Side-chain replacements in an antibody Fv against a restriction endonuclease domain-containing protein

The target was a restriction endonuclease domain-containing protein from a Dehalococcoidia bacterium.

Target sequence: MPVKELRDQRHTGTVAEIAQSRFPYPSEDHPELETLLNDPEPSMSVGEWEGEPLYPDIVVVRRPGQWLEFMAQVETADTMTDEQAEKKWLPFSKMGELLLYVPAGQVQQAKRLCRKHGINYKGIRTWRYRPVWGLTIAEA

Starting Fv, with VH and VL each numbered sequentially: VH: EVTLKESGPALVKPTQTLTLTCTFSGFSLSSEEFGAGWIRQPPGKALEWLANIFYNDDKDYNPSLKNRLTISKDTSKNQVVLTMTNMDPVDTATYYCARITPTLKMVWGQGTMVTVSS VL: DIQMTQSPSSLSASVGDRVTITCLASEDIHKKLAWYQQKPGKAPKLLIYAATSLESGVPSRFSGSGSGTDYTLTISSLQPEDFATYYCQQTNFIPWTFGGGTKVEIK

Structure prediction before any mutation:
């Protein structure tokens, strides 16, 4: 299996795991919220940027309707780039509240990229997946 | 039966480095299910988590103490070691080691009291 | 850091009473919560893990419930040996954090 295809499967699995563990909406406490995923396939655009629809990995909306509550974007080590920040994080941050989920050890890189590209984020969290042990999330 | 026991000095002077050892019996530190951690409790106060270490040498540290803590393991001796630099009287506490399982259960040792004073 | 607000800070009850202790997390911790019992001079002992799972060897009068941010430990019929301080702990976020404790005193 190609290296890119393995990375894509890991990203999809990480998005699903973060959504399930952190944003399991609707829930007893938040029956009015709903979590929608845009990975592996787009399902809910949060707006447009330069004529293109925007698909953050995780979108939380308020029902009834589709009122955007916040977004979360999940990065891997190879996507912690200027291109990703410029083409995804910045446009997403203009549509609403953006949470960034970055690999363990990447908080300072995420902060540098946000400062460089003028990105206002709701928060930065780290993720680490350990076989057998599962997902660990830390707030930055 | 898995057992664990803390050892180390009962008294440490301010600015010194504390070294605590947790010795495991009945469980392999090479097992993929191996996890261990350190927790402290100042007298009459709440519990504070310090650090974890896993079979593959992955580690988590309490960020409020990260620059002061080092956790390591020696699989041949079945030991987990915590060092904490620049000790201060506010660090006086009972220090516990614990086995952590993949369901995130902690099974605690008896603890060792460490007093930091001149 | 996730704040774990535990209440009450202390309580007195009679043998046979139903006792409840609550823990509120400042964010959703997704049932990654444990309950510990600590007697004076002793290490904490695990009672409940994963919010609702009873640890082996723990009496069935102990139970855990809750989801999201709100969690409860229940002792269905308090016994004299249940005099202790109880702590909740979340393990969803680094740093792992404990509640402030609930001291249970027998009347």
């Amino acid at each position: 299996m190609p290296v890119k295809e393995l990375r894509d499967q890991r990203h999809t699995g990480t998005v699903a795991e973060i959504a399930q563990s952190r944003f399991p909406y609707p829930s007893e406490d938040h029956p009015e919220l709903e979590t929608l995923l845009n990975d592996p396939e787009p399902s809910m655009s949060v707006g447009e940027w330069e004529g293109e629809p925007l698909y953050p990995d995780i979108v939380v909306v308020r029902r009834p309707g589709q009122w955007l509550e916040f977004m979360a974007q999940v990065e891997t080590a190879d996507t912690m780039t200027d291109e990703q920040a410029e083409k995804k994080w910045l446009p997403f941050s203009k549509m609403g509240e953006l949470l960034l989920y970055v690999p363990a050890g990447q908080v300072q890189q995420a902060k540098r990229l946000c400062r460089k590209h003028g990105i206002n984020y709701k928060g930065i969290r780290t993720w680490r997946y350990r076989p057998v042990w599962g997902l660990t999330i830390a707030e930055a | 039966e898995v057992t664990l026991k803390e050892s180390g000095p009962a008294l440490v002077k301010p600015t010194q480095t504390l070294t605590l050892t947790c010795t495991f019996s009945g469980f392999s530190l090479s097992s993929e299910e191996f996890g261990a951690g350190w927790i402290r409790q100042p007298p009459g106060k709440a519990l504070e988590w310090l650090a974890n270490i896993f079979y593959n040498d992955d580690k988590d540290y309490n960020p409020s103490l990260k620059n002061r803590l080092t956790i390591s393991k020696d699989t041949s001796k079945n030991q987990v070691v915590l060092t904490m630099t620049n000790m201060d009287p506010v660090d006086t506490a009972t220090y516990y080691c614990a086995r952590i399982t993949p369901t995130l259960k902690m099974v605690w040792g008896q603890g060792t009291m460490v007093t930091v004073s001149s | 850091d996730i704040q774990m607000t535990q209440s009450p800070s202390s309580l007195s009850a009679s043998v046979g009473d139903r006792v409840t202790i609550t823990c509120l997390a400042s964010e959703d911790i997704h049932k990654k919560l444990a309950w510990y019992q600590q007697k004076p001079g002793k290490a904490p002992k695990l009672l409940i893990y994963a919010a609702t799972s009873l640890e082996s060897g723990v009496p069935s009068r102990f139970s855990g419930s809750g989801s999201g941010t709100d969690y409860t430990l229940t002792i269905s019929s308090l016994q004299p040996e249940d005099f202790a301080t109880y702590y909740c702990q979340q393990t969803n976020f680094i740093p792992w954090t404990f509640g402030g404790g609930t001291k249970v005193e027998i009347k």

All structures described here were modeled, and every effect on binding is a prediction drawn from them, not a measurement.

1. Replacing VL Ile94 with Leu, in CDR-L3, was predicted to improve binding over the starting Fv. Both residues packed against target Thr136 and Ala138 and shared a backbone-to-backbone hydrogen bond with target Ile137. Elsewhere, VL Phe93 moved from target Arg22 to Arg125, and framework residue VL Ser67 gained a hydrogen bond to target Asp29. Leucine's different branching may have let the loop settle differently against the target strand. This design became the baseline.

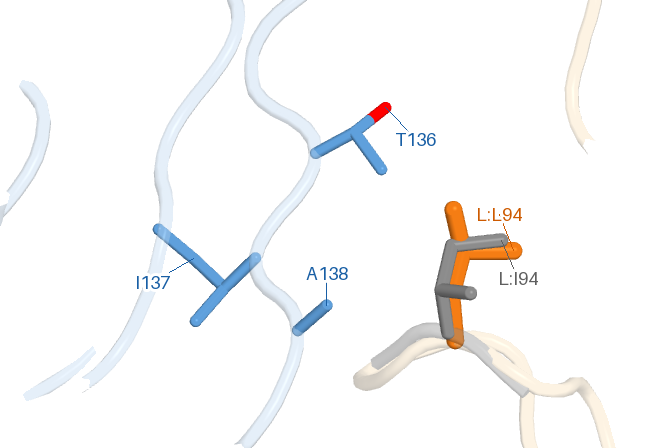
VL Ile94 to Leu beside target Thr136, Ile137 and Ala138, with the old side chain gray, the new one orange and the target residues blue. Here and below, any dashes link polar atoms that lie close in one sampled model; the text follows the consensus of the predictions, so the two can differ.

2. VH Ile100 to Tyr, in CDR-H3, left predicted binding about the same. Tyrosine lay against target Trp133 as isoleucine had, and neither its ring nor its hydroxyl found another partner. The baseline kept isoleucine.

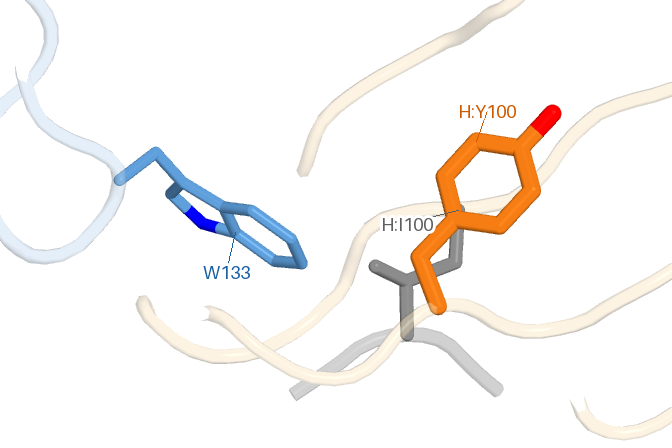
VH Ile100 to Tyr, shown with target Trp133.

3. For VL Asn92 to Glu, in CDR-L3, the predicted effect was neutral. Asparagine had packed against target Arg22 and hydrogen-bonded to it through both backbone and side chain. Glutamate kept the packing and the backbone bond while exchanging the side-chain bond for a salt bridge. An opposite charge beside this helical arginine was apparently not enough in itself, and the replacement was set aside.

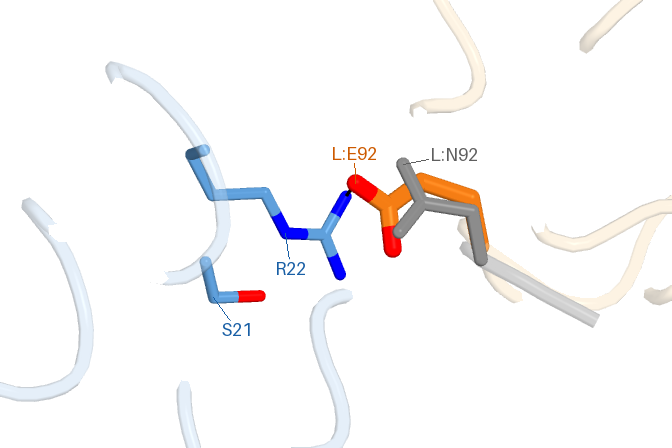
VL Asn92 to Glu near target Ser21 and Arg22.

4. The design carrying VH Phe54 to Asp, in CDR-H2, was expected to be a weaker binder. The phenyl ring had rested against target Arg130 and Trp133, whose flat side chains suit an aromatic neighbor. With aspartate, the complex could not be modeled reliably, so its contacts were unknown. Loss of the ring's broad surface probably outweighed any attraction between the acid and the arginine. Phenylalanine stayed.

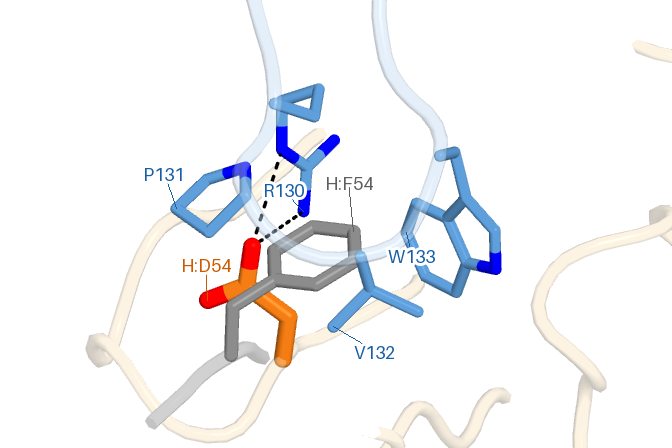
VH Phe54 to Asp, with target Arg130, Pro131, Val132 and Trp133.

5. Changing VH Ile100 to Trp made no appreciable difference to predicted binding. The indole took over isoleucine's contact with target Trp133, and on the other chain VL His30 picked up packing against target Ser21. Since isoleucine, tyrosine and tryptophan fared alike, this position seemed to accept extra bulk without rewarding it. The baseline was unchanged.

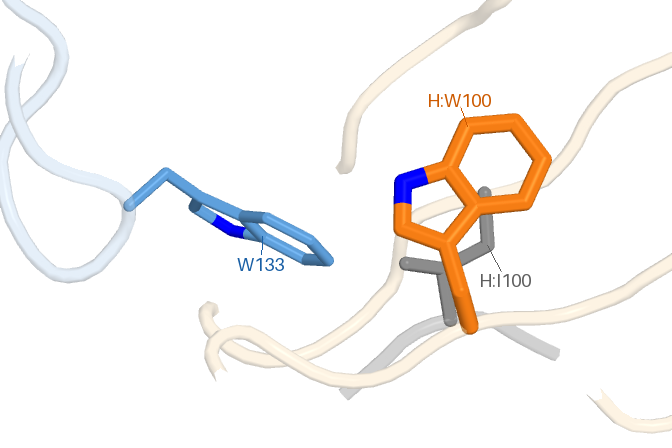
VH Ile100 to Trp next to target Trp133.

6. With VL Asn92 to Asp, the predicted effect was positive. The backbone hydrogen bond to target Arg22 remained, while a salt bridge replaced the amide's hydrogen bond and packing. Glutamate had also formed a salt bridge here without benefit, so charge could not be the whole explanation. Aspartate is one methylene shorter and may have met the arginine with better geometry or less loss of flexibility. It joined VL Leu94 in the baseline.

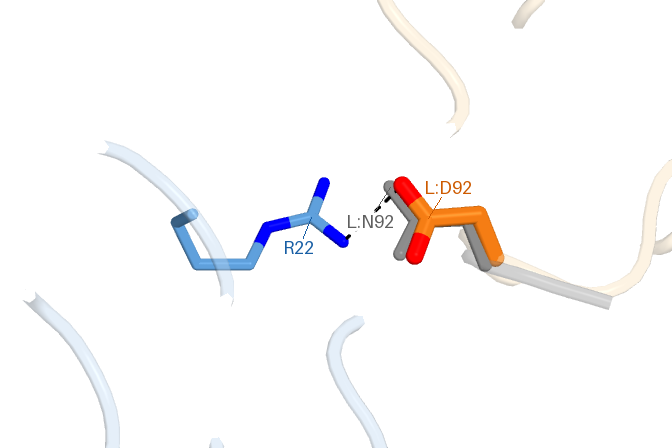
VL Asn92 to Asp beside target Arg22.

7. VH Asp58 to Glu, in CDR-H2, was predicted to leave binding essentially unchanged. Both acids formed a salt bridge with target Arg130, and the longer one also packed against it. Unlike VL position 92, this site appeared indifferent to the length of the acid. Aspartate was retained.

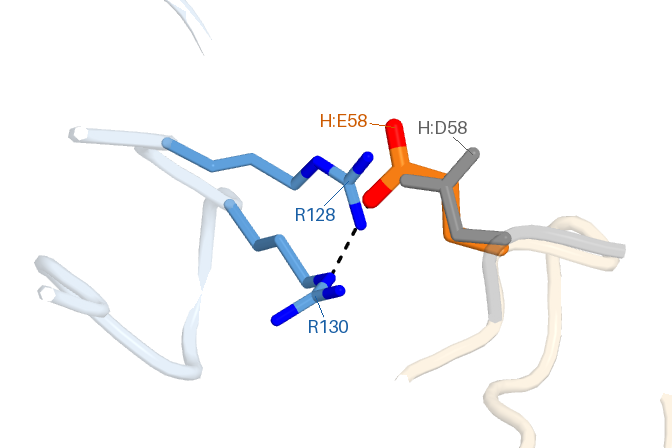
VH Asp58 to Glu, shown with target Arg128 and Arg130.

8. Replacing VH Thr101 with Val, in CDR-H3, had a neutral predicted effect. Either residue only grazed target Trp133, so exchanging a hydroxyl for a methyl group probably altered little of the surface that the target met. The replacement was not carried forward.

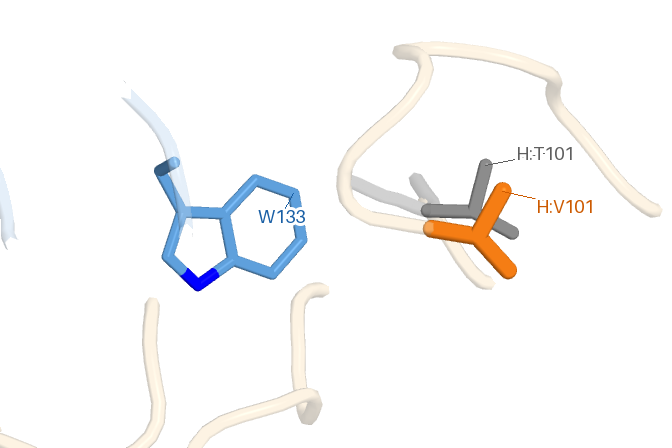
VH Thr101 to Val near target Trp133.

9. VL Asp92 to Tyr was predicted to impair binding. Tyrosine kept the backbone hydrogen bond to target Arg22, packed against that residue and added a hydrogen bond to the backbone of target Ser21. However, the salt bridge disappeared, as did the packing of VL His30 against the same arginine. The new contacts apparently failed to repay these losses, and aspartate remained in the baseline.

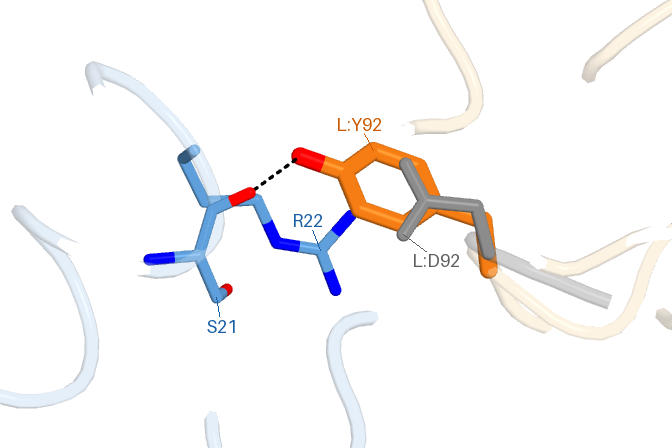
VL Asp92 to Tyr beside target Ser21 and Arg22.

10. The design with VH Glu32 to Leu, in CDR-H1, was expected to bind about as well as the baseline. Glutamate's hydrogen bond to target Trp133 came from its backbone and survived the replacement. Leucine added nonpolar contact with target Val132, but this brought no evident advantage, and glutamate was kept.

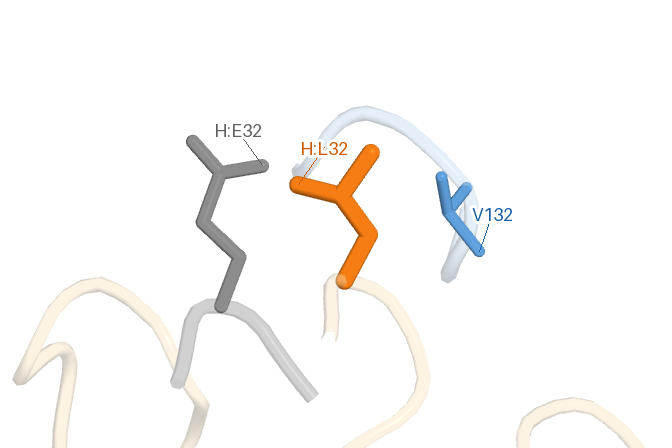
VH Glu32 to Leu next to target Val132.

11. Three replacements made together, VH Phe34 to Leu, VH Phe54 to Glu and VH Asp60 to Phe, were predicted to impair binding severely. In the baseline, VH Phe34 only brushed target Trp133, VH Phe54 packed against target Arg130 and Trp133, and VH Asp60 formed salt bridges with target Arg128 and Arg130. No dependable binding arrangement emerged for the variant. Removing both the ring and the salt bridges from CDR-H2 was a plausible cause, although the share of each replacement could not be separated. None was adopted.

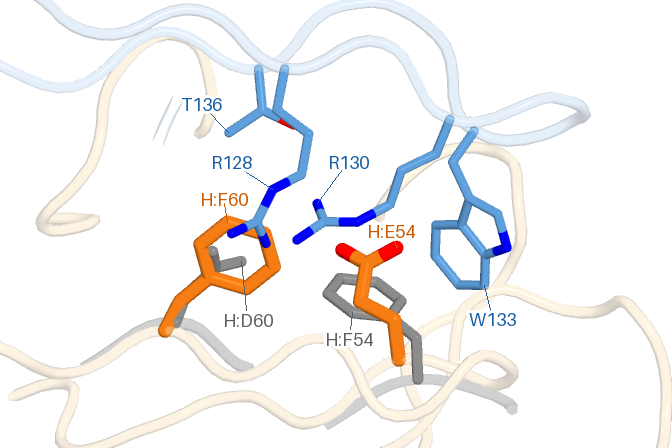
VH Phe54 to Glu and VH Asp60 to Phe, superimposed on the baseline's pose, with target Arg128, Arg130, Trp133 and Thr136.

12. For VL His30 to Met, in CDR-L1, predicted binding stayed about level. Methionine preserved the packing against target Arg22 but lost histidine's hydrogen bond to that residue's backbone. Meanwhile, new hydrogen bonds joined the VL Asp28 backbone to target Arg22 and VL Lys32 to target Ser21, and VH Asp58 gained packing against target Arg130. These gains may have offset the loss, or the original bond may have mattered little. The baseline kept histidine.

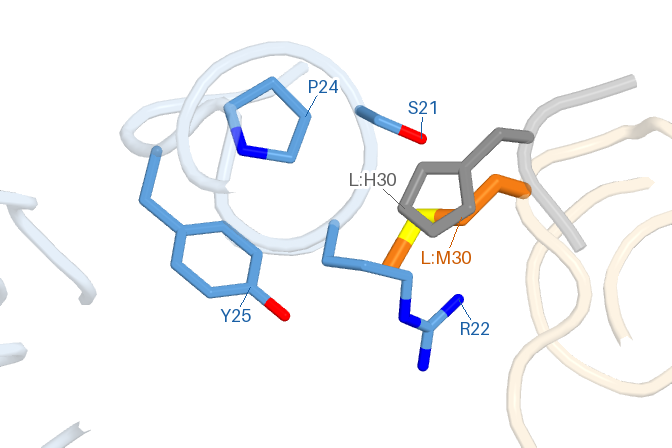
VL His30 to Met among target Ser21, Arg22, Pro24 and Tyr25.

13. The predicted effect of VH Pro102 to Asn, in CDR-H3, was strongly negative. Proline had sat against target Val132 and Trp133, whereas the asparagine design could not be placed on the target with any certainty. Proline both offers a nonpolar ring and restricts the backbone, so a flexible, polar residue may have cost the loop its shape as well as its packing. Proline was retained.

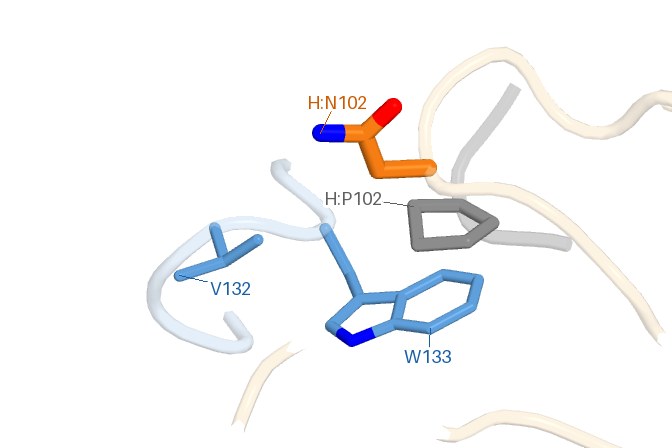
VH Pro102 to Asn, shown with target Val132 and Trp133.

14. Changing VH Phe54 to Trp gave a design expected to be a weaker binder. Tryptophan still packed against target Arg130 and Trp133, and neighboring VH Tyr55 gained contact with the latter, so the contacts did not explain the decline. Taken with the aspartate result, it suggested that the site preferred the particular size and shape of phenylalanine, which stayed in place.

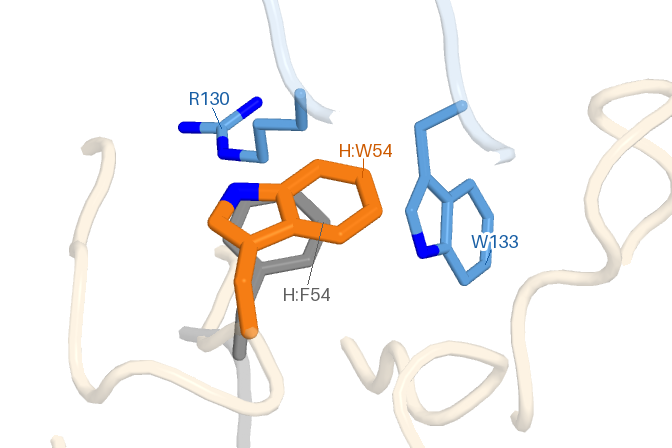
VH Phe54 to Trp beside target Arg130 and Trp133.

15. VH Lys59 to Thr, in CDR-H2, was predicted to improve binding. Each residue reached target Arg128 only through a backbone hydrogen bond, leaving no visible reason for the gain. Removing a positive charge in the vicinity of target Arg128 and Arg130 may have helped, or the β-branched threonine may have steadied the local backbone. Threonine entered the baseline alongside VL Asp92 and Leu94.

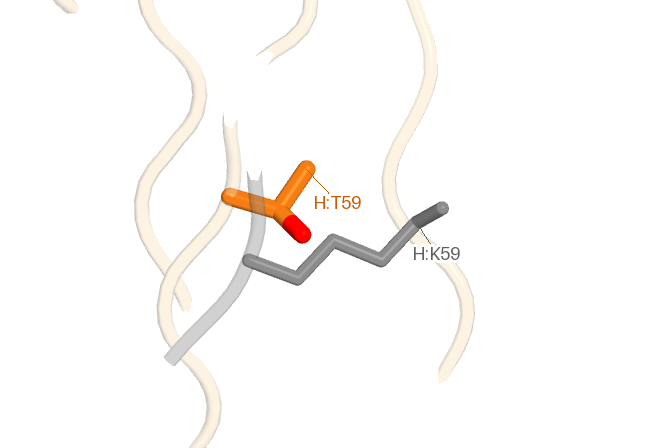
VH Lys59 to Thr, with no target residue near enough to be drawn.

16. The design combining VH Glu32 to Ser, VL His30 to Phe and VL Phe93 to Ile was expected to be a stronger binder. VH Ser32 kept the backbone hydrogen bond to target Trp133. VL Phe30 gave up histidine's hydrogen bond but packed against target Pro24 as well as Arg22. VL Ile93 held the earlier contacts with target Arg22, Arg125, Ile137 and Ala138 and also reached Glu139. Elsewhere, VL Glu27 gained a salt bridge with target Arg22, VL Lys32 a hydrogen bond to target Ser21, and VL Leu94 a backbone-to-backbone bond with target Glu139, while VH Asp58 lost a salt bridge to target Arg128. A closer overall fit of VL was a reasonable explanation, but no single replacement could be credited. All three were carried into the baseline.

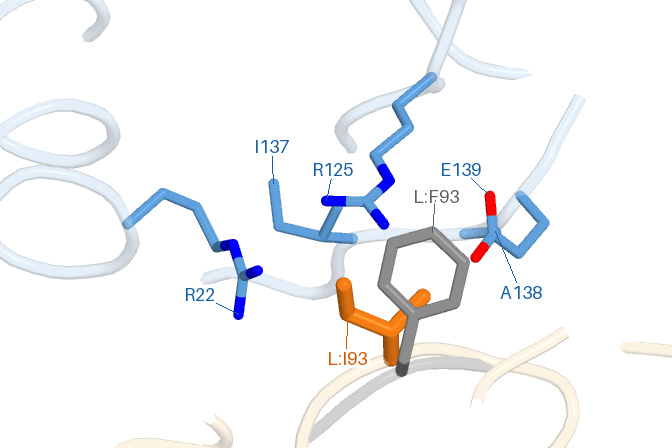
VL Phe93 to Ile among target Arg22, Arg125, Ile137, Ala138 and Glu139.

17. When VL Asp92 to Tyr was made in this baseline, the predicted effect was negative. Tyrosine traded the salt bridge with target Arg22 for packing and hydrogen bonds to that residue. The arginine also lost its salt bridge with VL Glu27 and its contact with VL Ile93, and VL Lys32 lost its bond to target Ser21. In return, the VL Asp1 backbone bonded to target Glu139, VL Phe30 packed against target Tyr25, and VL Lys31 formed a salt bridge with target Glu28. Tyrosine had now fallen short in two backgrounds, which suggested that a short acid suited the arginine better than a large ring. Aspartate was kept.

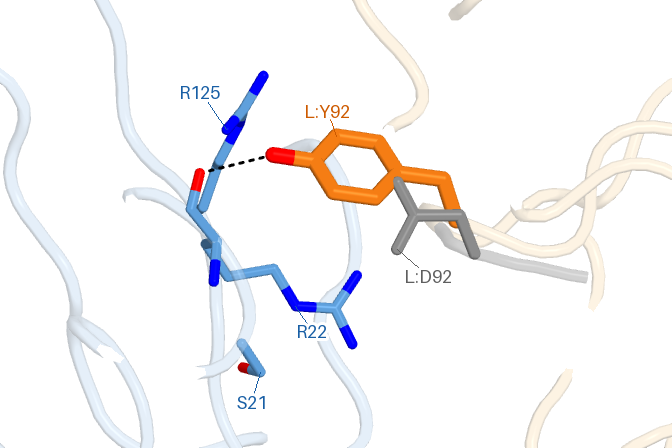
VL Asp92 to Tyr, shown with target Ser21, Arg22 and Arg125.

Design 16 was the best overall and was expected to be a much stronger binder than the starting Fv, with a confidently modeled interface. It carried VH Glu32 to Ser and Lys59 to Thr, together with VL His30 to Phe, Asn92 to Asp, Phe93 to Ile and Ile94 to Leu.

Final sequence: VH: EVTLKESGPALVKPTQTLTLTCTFSGFSLSSSEFGAGWIRQPPGKALEWLANIFYNDDTDYNPSLKNRLTISKDTSKNQVVLTMTNMDPVDTATYYCARITPTLKMVWGQGTMVTVSS VL: DIQMTQSPSSLSASVGDRVTITCLASEDIFKKLAWYQQKPGKAPKLLIYAATSLESGVPSRFSGSGSGTDYTLTISSLQPEDFATYYCQQTDILPWTFGGGTKVEIK

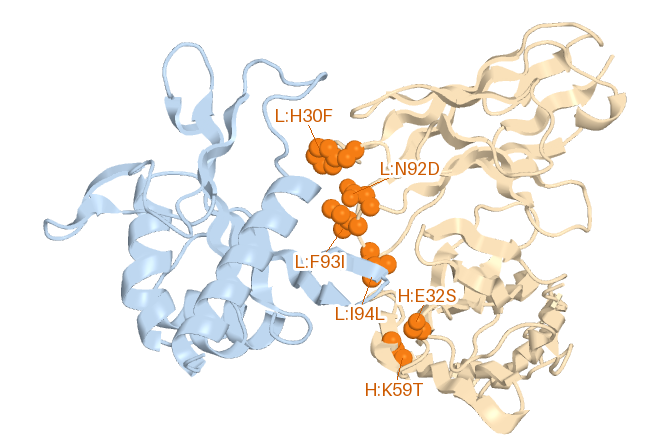
The whole final complex, with the target pale blue, the Fv pale orange and the side chains that differ from the start as orange spheres.

On VH, the predictions favored nonpolar packing around target Trp133, supplied by VH Phe54, Ile100, Pro102 and Leu104. Phenylalanine at 54 and proline at 102 outperformed the alternatives tried, whereas position 100 tolerated large aromatic rings. Beside this cluster, the acids VH Asp58 and Asp60 paired with target Arg130, and VH Asp60 also with target Arg128; either acid served at 58. VH positions 32 and 59 bonded through their backbones, with threonine preferred to lysine at 59.

On VL, the predictions favored aspartate at 92 facing target Arg22, accompanied by VL Glu27, which bridged target Arg22 and Arg125. Leucine was preferred to isoleucine at VL 94, where the loop ran along the target strand from Thr136 to Glu139. The hydrophobic VL Phe30 and Ile93 were favored as part of a set with VH Ser32.

The changes to avoid, according to the predictions, were an acid or a larger ring at VH 54, asparagine in place of VH Pro102, and tyrosine in place of VL Asp92. Added contacts alone were a poor guide, since several designs gained them with no predicted improvement in binding.